Client: The target is the HD domain of the symmetrical bis(5'-nucleosyl)-tetraphosphatase from Halalkalibacterium halodurans.

Target sequence: RYQHTIGVMETAIDLAKLYGADQQKAELAAIFHDYAKFRDKNEMRTLIREKLSQQDILFYGDELLHAPCGAYYVREEVGIEDEDVLQAIRFHTTGRPNMSLLEKIIFLADYIEPN

Starting nanobody: QVQLQESGGGLVQPGGSLRLSCAASGFIEYDIADYWVRQAPEKGLEWVSTISVESGNTYYKDSVKGRFTVSRDNAKNTLYLQMNSLKPEDAAQYYCAKLGRDYDDDIGDYVERTYRGQGTQVTVSS

In silico complex, binder last:
Amino acid sequence: RYQHTIGVMETAIDLAKLYGADQQKAELAAIFHDYAKFRDKNEMRTLIREKLSQQDILFYGDELLHAPCGAYYVREEVGIEDEDVLQAIRFHTTGRPNMSLLEKIIFLADYIEPN
Amino acid sequence: QVQLQESGGGLVQPGGSLRLSCAASGFIEYDIADYWVRQAPEKGLEWVSTISVESGNTYYKDSVKGRFTVSRDNAKNTLYLQMNSLKPEDAAQYYCAKLGRDYDDDIGDYVERTYRGQGTQVTVSS
């Protein structure tokens, strides 16, 4: 079955159990982690330029835009305000120094999921 | 494409209950999750609840935990939100939404799509 998001969800739950993280937040972040993946690239570049702190992303290819923009859109369009969940979405492609346990779980689940 | 129609809103007194329904029609190849959001006048959208299609697990904003219950009837392709112990701060336009994936011929790959209904009004007044 076409299934990347399902694979991330299942892997994130397994990792949350293994490492004692919040399983509900892990699955919620996994559900929405690619929310912006297919949004218009020019709109995402404008959003980053005008509203987001991660300006250095603008100098890389288009594949890094959706994680920070996704966190913004999930807050604005879905209304999720839980910062643990939003930061896990925000950094799921690049990671960052000193990631939370939830951020590590979503980063890793996205990287290793079997599909 | 998927179409969503909410129903069940109305006027209720504080402490009362309502059950919202969201009937889905149309086709999406892979359902990921269904969720409820709400919007009060002059406020941003507020996430209320999500149900994962694959696991059936449910998630709630803290302010509604224990009072609201999200569920699906797969045979009827209908999402529900049972709202108990309603408070004035719950008054809002409630929207159901669906997150899923379909194949996009122009892109040549599967893309995530979000669908949202027109909403149903919940009013809580003394």

Consultant: Every structure and binding effect here is a model's prediction, with no measurement behind it.

Client: The first mutant carries I32T and Y35F, numbered sequentially along the chain. Binder Ile32 rests on target Thr5, and binder Tyr35 on target Phe32 and Val78. Is predicted binding better, worse or the same as the start?

Consultant: About the same, so the start remains the running best. The threonine only grazes target Thr5 and Ile31. The phenylalanine keeps both partners, suggesting the hydroxyl is dispensable.

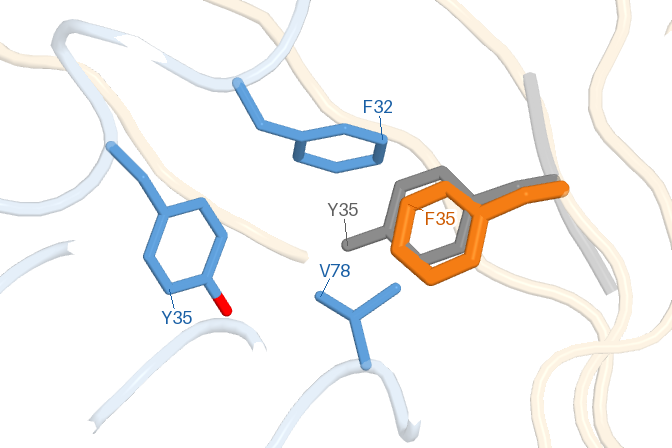
Y35F beside target Phe32, Tyr35 and Val78, with the old side chain gray, the new one orange and target residues blue. Throughout, dashed lines are the polar contacts of just the one model drawn; the description keeps to bonds found in a majority of the models.

Client: Y35Q removes the binder's ring from target Phe32 and Val78. Any predicted binding penalty?

Consultant: Probably, yes. Glutamine keeps target Phe32 but loses Val78, and a polar amide likely suits this greasy patch less than a ring does.

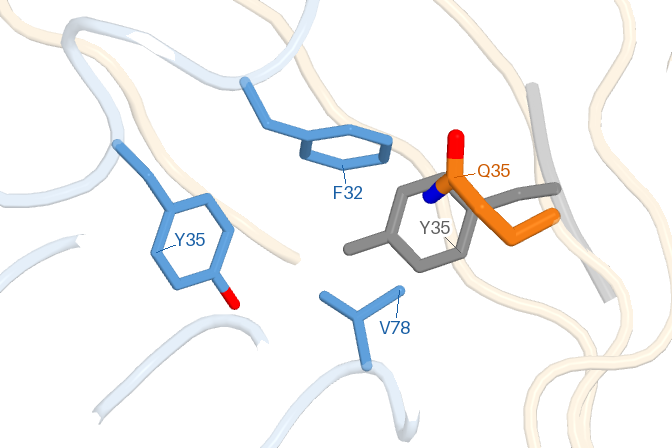
Y35Q with target Phe32, Tyr35 and Val78.

Client: Y35W enlarges that ring, while E112K replaces a glutamate that hydrogen-bonds to target Thr5 and lies against Asp34. Briefly, this pair and binding?

Consultant: No appreciable predicted effect. Tryptophan keeps the same partners, and lysine retains the hydrogen bond while forming a salt bridge with target Asp34. Losses elsewhere, including a backbone hydrogen bond to target Val78, may offset that gain.

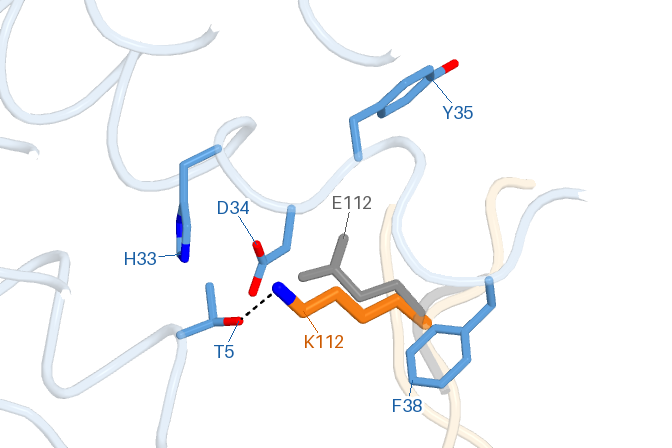
E112K with target Thr5, Asp34 and Phe38.

Client: Binder Thr50, in CDR2, touches target Leu28. Is T50I an upgrade over the running best?

Consultant: Yes, a predicted upgrade, and it carries forward. Isoleucine reaches target Leu28, Ile31 and Phe32. Trading a hydroxyl for more hydrocarbon plausibly fits this hydrophobic helix face better.

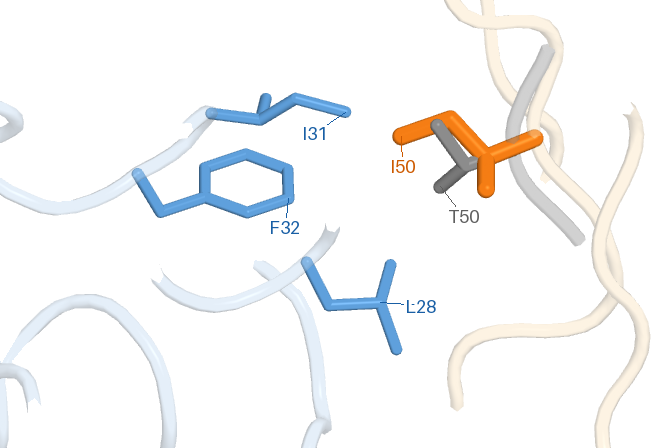
T50I with target Leu28, Ile31 and Phe32.

Client: Next come E54L and Y59R. The glutamate touches target Ile6, near the like-charged Glu10; the tyrosine contacts target Gln24 and hydrogen-bonds to Gln23 and Glu27. Is predicted binding stronger or weaker?

Consultant: Neither; about equal. Leucine meets target Ile6, Met9 and Glu10, while arginine forms a salt bridge with target Glu27 but lets go of Gln23. Relieved repulsion and lost hydrogen bonds may cancel out.

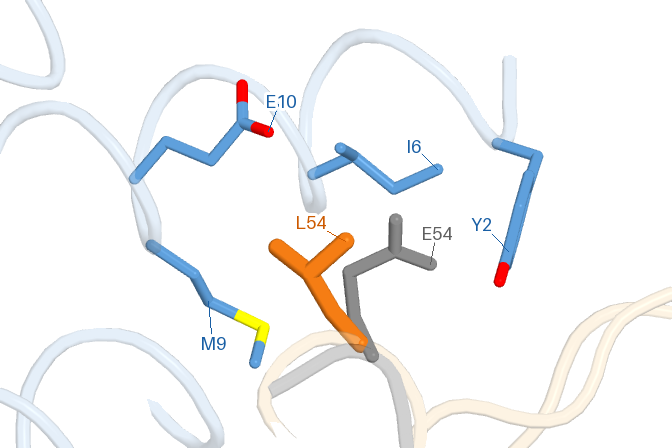
E54L with target Ile6, Met9 and Glu10.

Client: Binder Ser55 hydrogen-bonds to target Glu27, and binder Tyr110 grazes target Phe38. Binder Glu112 bonds to target Thr5 and now touches Phe38. Would S55T, Y110D and E112L mature affinity?

Consultant: No, predicted affinity stays flat. Threonine preserves its hydrogen bond, aspartate makes little contact, and leucine lies against target Asp34, Tyr35 and Phe38. Packing lost elsewhere on target Thr5 and Ile31 may balance this.

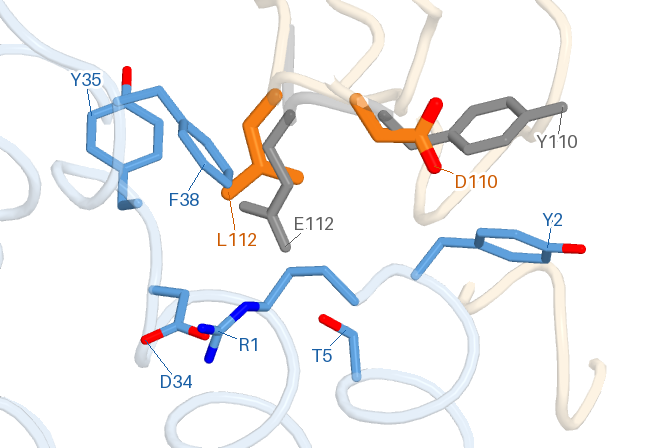
E112L and Y110D with target Tyr2, Thr5, Asp34, Tyr35 and Phe38.

Client: Now E112L comes with L99Y and I107R, all in CDR3. Binder Leu99 touches target Ile31, Phe32 and Tyr35, while binder Ile107 has no steady partner. Is this mutant better, worse or the same?

Consultant: Better, by prediction, and all three mutations join the running best. Tyrosine keeps the old partners, arginine lies on target Phe38 and hydrogen-bonds to its backbone, and leucine covers target Asp34 and Phe38. Fuller engagement of that loop may explain the gain, though no single mutation can take credit.

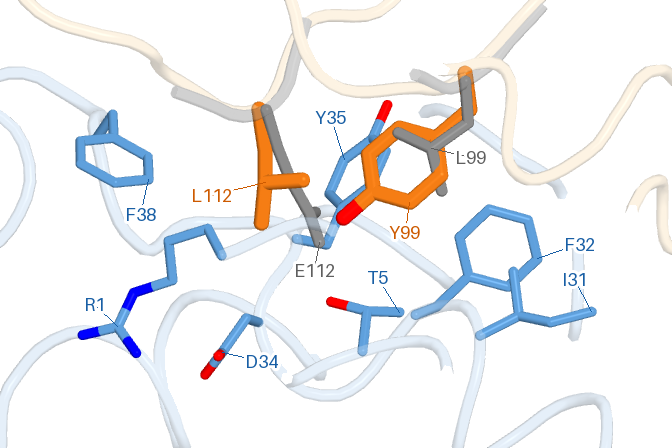
L99Y and E112L with target Ile31, Phe32, Asp34, Tyr35 and Phe38.

Client: Binder Arg101 sits against target Arg1 and Tyr2, and binder Tyr110 still skims target Phe38. Any binding penalty from R101Y with Y110D?

Consultant: None; there is a slight predicted bonus, so both carry forward. The new tyrosine spans target Arg1, Tyr2 and Phe38, while aspartate just brushes Arg1 and Phe38. Less positive charge near target Arg1 may help, as may the ring's added contact.

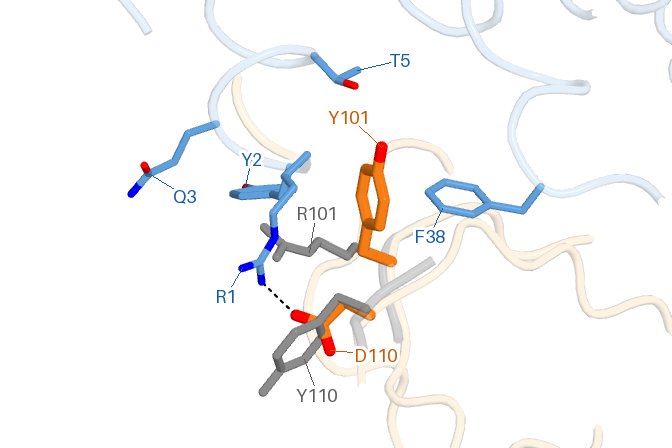
R101Y and Y110D with target Arg1, Tyr2 and Phe38.

Client: Binder Ile50 now contacts target Leu28 and Phe32, binder Leu112 covers target Asp34 and Phe38, and binder Thr114 hardly reaches target Tyr35. Briefly, what do I50T, L112E and T114V do to binding?

Consultant: They are predicted to impair it. Threonine loses target Phe32, valine meets target Tyr35, and glutamate leaves target Asp34 to bond with the backbone of Lys37 and Phe38. Binder Arg107 loses its own bond there. Putting an acid near target Asp34 may unsettle this region, but the effects cannot be separated.

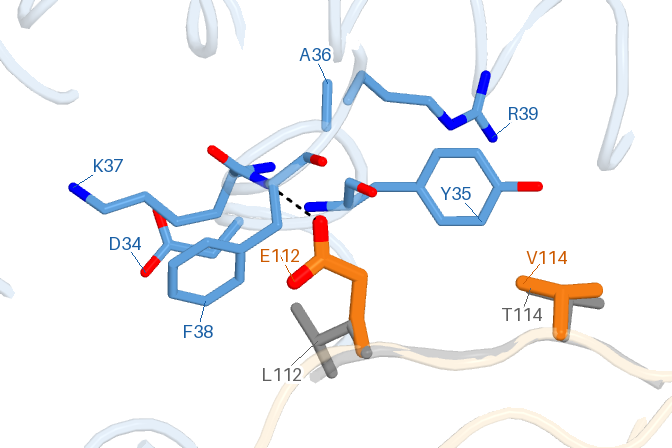
L112E and T114V with target Asp34, Tyr35, Lys37 and Phe38.

Client: Binder Tyr59 hydrogen-bonds to target Gln23 and Glu27 and leans on Gln24. Would Y59N count as affinity-maturing?

Consultant: No, computed affinity stays level. Asparagine still touches target Gln24 and bonds to Glu27, so a smaller hydrogen-bond donor seems sufficient.

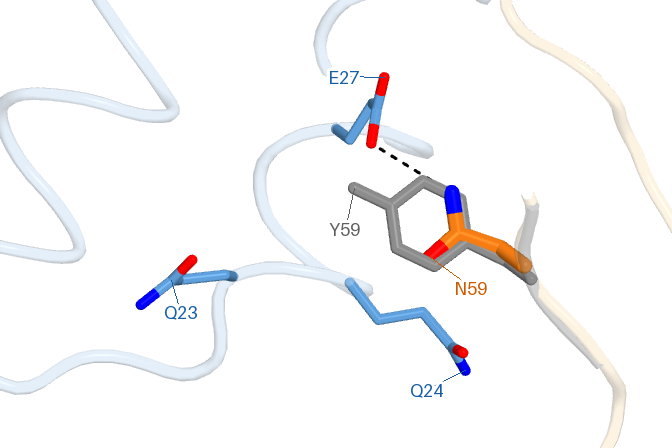
Y59N with target Gln23, Gln24 and Glu27.

Client: Binder Ser52 also hydrogen-bonds to target Glu27. Is S52N better, worse or the same as the running best?

Consultant: Predicted to be about the same. Asparagine keeps the bond and reaches target Met9, but binder Ser55 and Asn57 lose their bonds to that glutamate. The neighboring donors may compete for room.

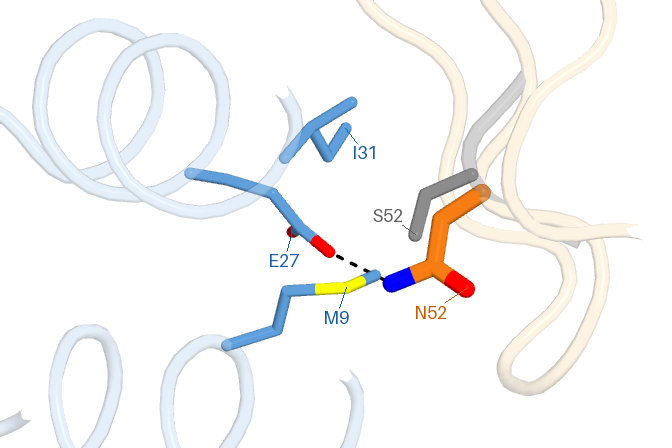
S52N with target Met9, Glu27 and Ile31.

Client: I50T and Y99L restore two starting residues. The isoleucine touches target Leu28 and Phe32, the tyrosine target Ile31, Phe32 and Tyr35. Any binding penalty?

Consultant: None predicted, and no bonus either. Threonine gives up target Phe32, while leucine keeps the tyrosine's partners. The earlier benefit of binder Ile50 apparently depends on its surroundings; the contacts don't clearly show why.

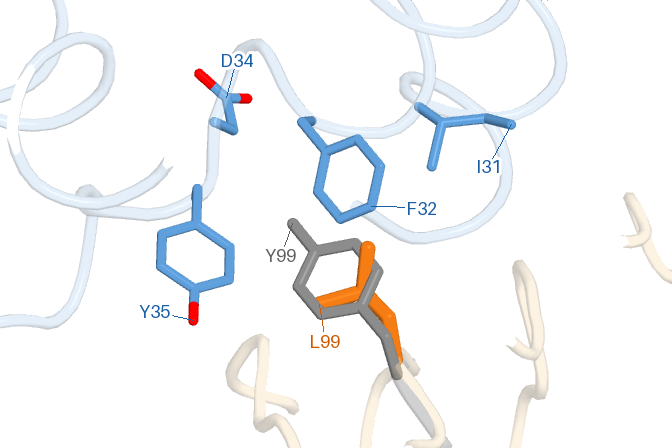
Y99L with target Ile31, Phe32 and Tyr35.

Client: Binder Tyr30 touches target Tyr2, binder Ser52 bonds to target Glu27, and binder Tyr101 spans target Arg1, Tyr2 and Phe38. In brief, how do Y30Q, S52K and Y101E affect binding?

Consultant: They impair it in the model. Glutamine keeps target Tyr2, lysine forms a salt bridge with target Glu27, and glutamate bonds to the backbone of target Arg1 and Tyr2 but loses Phe38. The new polar links may not repay removing two rings and losing packing on target Ile6, Leu28 and Ile31.

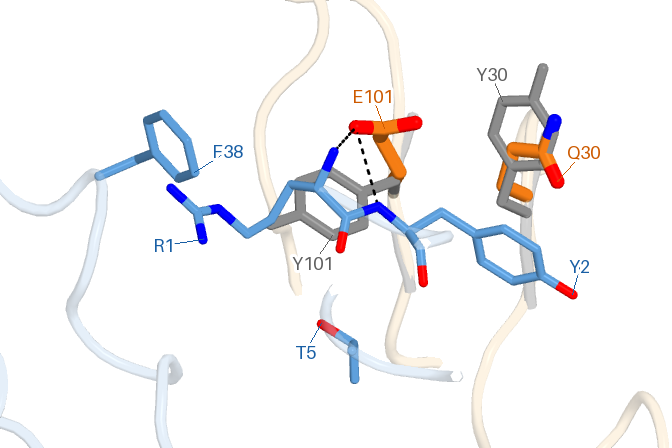
Y101E and Y30Q with target Arg1, Tyr2 and Phe38.

Client: S52D and Y101I replace that same serine and tyrosine, and R107W removes the arginine bonded to target Phe38's backbone. Is this an upgrade?

Consultant: No, a predicted downgrade. Aspartate puts negative charge beside target Glu27, isoleucine retains only target Tyr2, and tryptophan touches target Phe38 without the hydrogen bond. Repulsion is a plausible cause, though the lost contacts could also matter.

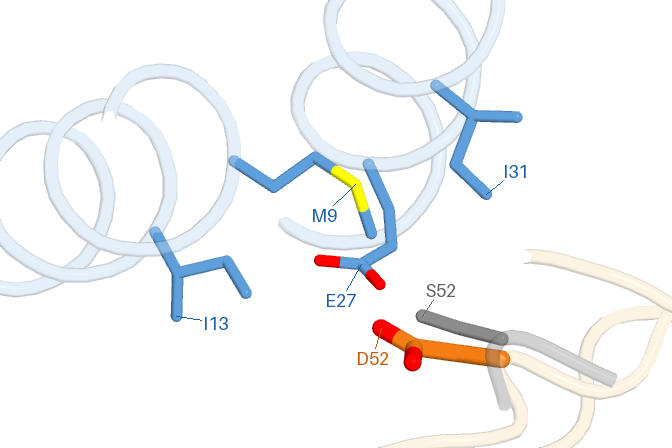
S52D with target Met9, Ile13, Glu27 and Ile31.

Client: Binder Glu54 rests on target Ile6, binder Tyr99 on target Ile31, Phe32 and Tyr35, and binder Asp110 skims target Arg1 and Phe38. With E54S, Y99L and D110Y, is binding stronger or weaker?

Consultant: Weaker, by prediction. Serine and leucine keep their predecessors' partners, and tyrosine settles against target Arg1, so the contacts don't explain the decline.

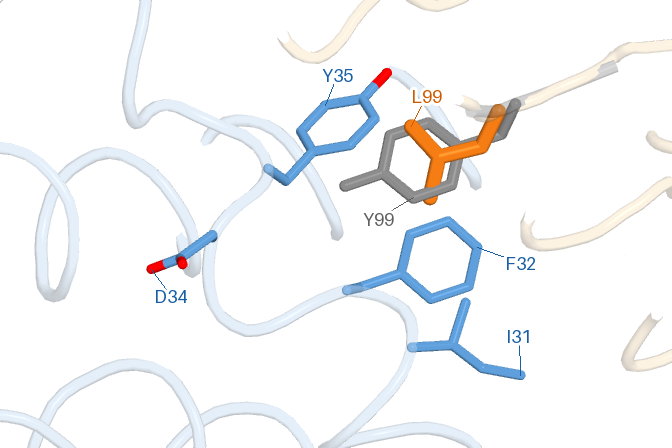
Y99L beside target Ile31, Phe32, Asp34 and Tyr35.

Client: S52N and R107Y replace the side chains that bond to target Glu27 and the backbone of Phe38. Would they mature affinity?

Consultant: No, expected affinity stays flat. Asparagine holds target Glu27, again as neighboring bonds drop out. Tyrosine lies on target Phe38, suggesting that packing there can suffice without the backbone bond.

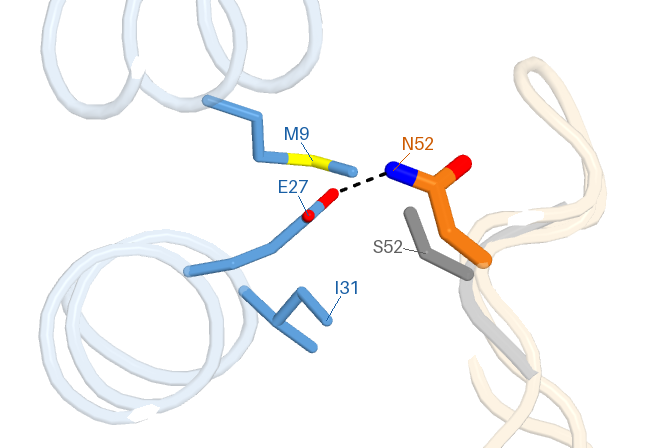
S52N beside target Met9, Glu27 and Ile31.

Client: Binder Arg107 and Val111 both contact target Phe38. Is R107F with V111G better, worse or the same?

Consultant: About the same in predicted binding. Glycine scarcely reaches target Phe38, but the new phenylalanine stays against it, perhaps providing enough cover.

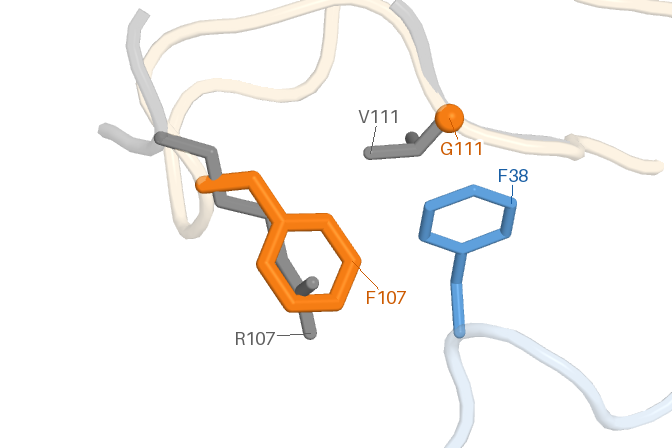
R107F and V111G with target Phe38.

Client: Binder Asp31 grazes target Tyr2, while binder Ser52 and Ser55 bond to target Glu27. Any binding penalty from D31E, S52N and S55T?

Consultant: Yes, a predicted penalty. The new glutamate remains peripheral, and asparagine and threonine both bond to target Glu27, yet binder Ile32 loses target Met9 and binder Ala33 loses target Ile31. S52N and S55T each appear in neutral mutants, so enlarging both may crowd the site, although D31E cannot be excluded.

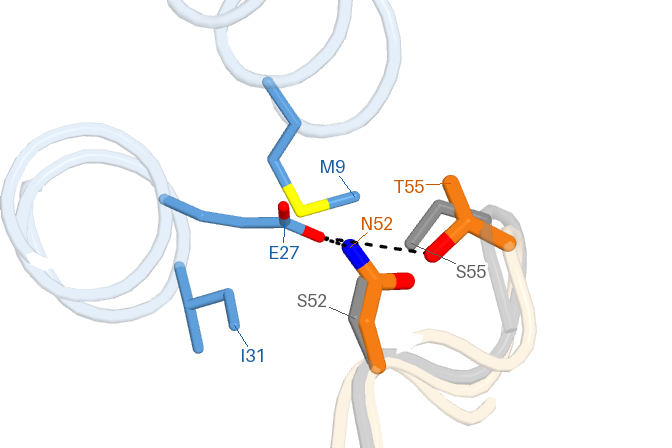
S52N and S55T with target Met9, Glu27 and Ile31.

Client: Which design comes out best overall?

Consultant: The one carrying T50I, L99Y, R101Y, I107R, Y110D and E112L. It is predicted to bind far better than the start, with a confidently modelled interface.

Its sequence: QVQLQESGGGLVQPGGSLRLSCAASGFIEYDIADYWVRQAPEKGLEWVSIISVESGNTYYKDSVKGRFTVSRDNAKNTLYLQMNSLKPEDAAQYYCAKYGYDYDDDRGDDVLRTYRGQGTQVTVSS

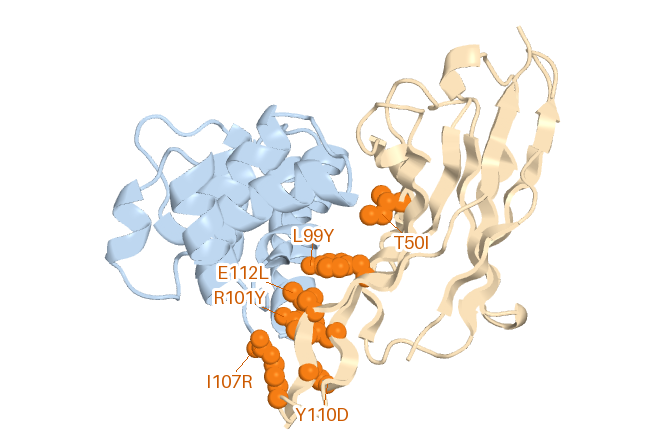
The whole final complex, with the target pale blue, the binder pale orange and side chains that differ from the start as orange spheres.

Client: What does this target want from a binder?

Consultant: The predictions favor hydrophobic cover over target Leu28, Ile31, Phe32 and Val78. The binder supplies it through an aromatic ring at 35, framework Trp47, Ile50 and tyrosine or leucine at 99, though the isoleucine's advantage depends on context.

Around target Glu27, they favor hydrogen-bond donors at binder positions 52, 55, 57 and 59. Small serines suit 52 and 55, while 59 tolerates several donors. Toward target Phe38, the favored combination is binder Tyr101, Arg107 and Leu112, with phenylalanine or tyrosine also tolerated at 107.

They argue against glutamine at binder position 35 and, on evidence from combined mutations only, against charge at 52, enlarging 52 and 55 together, replacing Tyr101 with glutamate or isoleucine, and returning an acid to 112. No mutant with a new salt bridge comes out ahead, so weigh any added contact against those lost around it.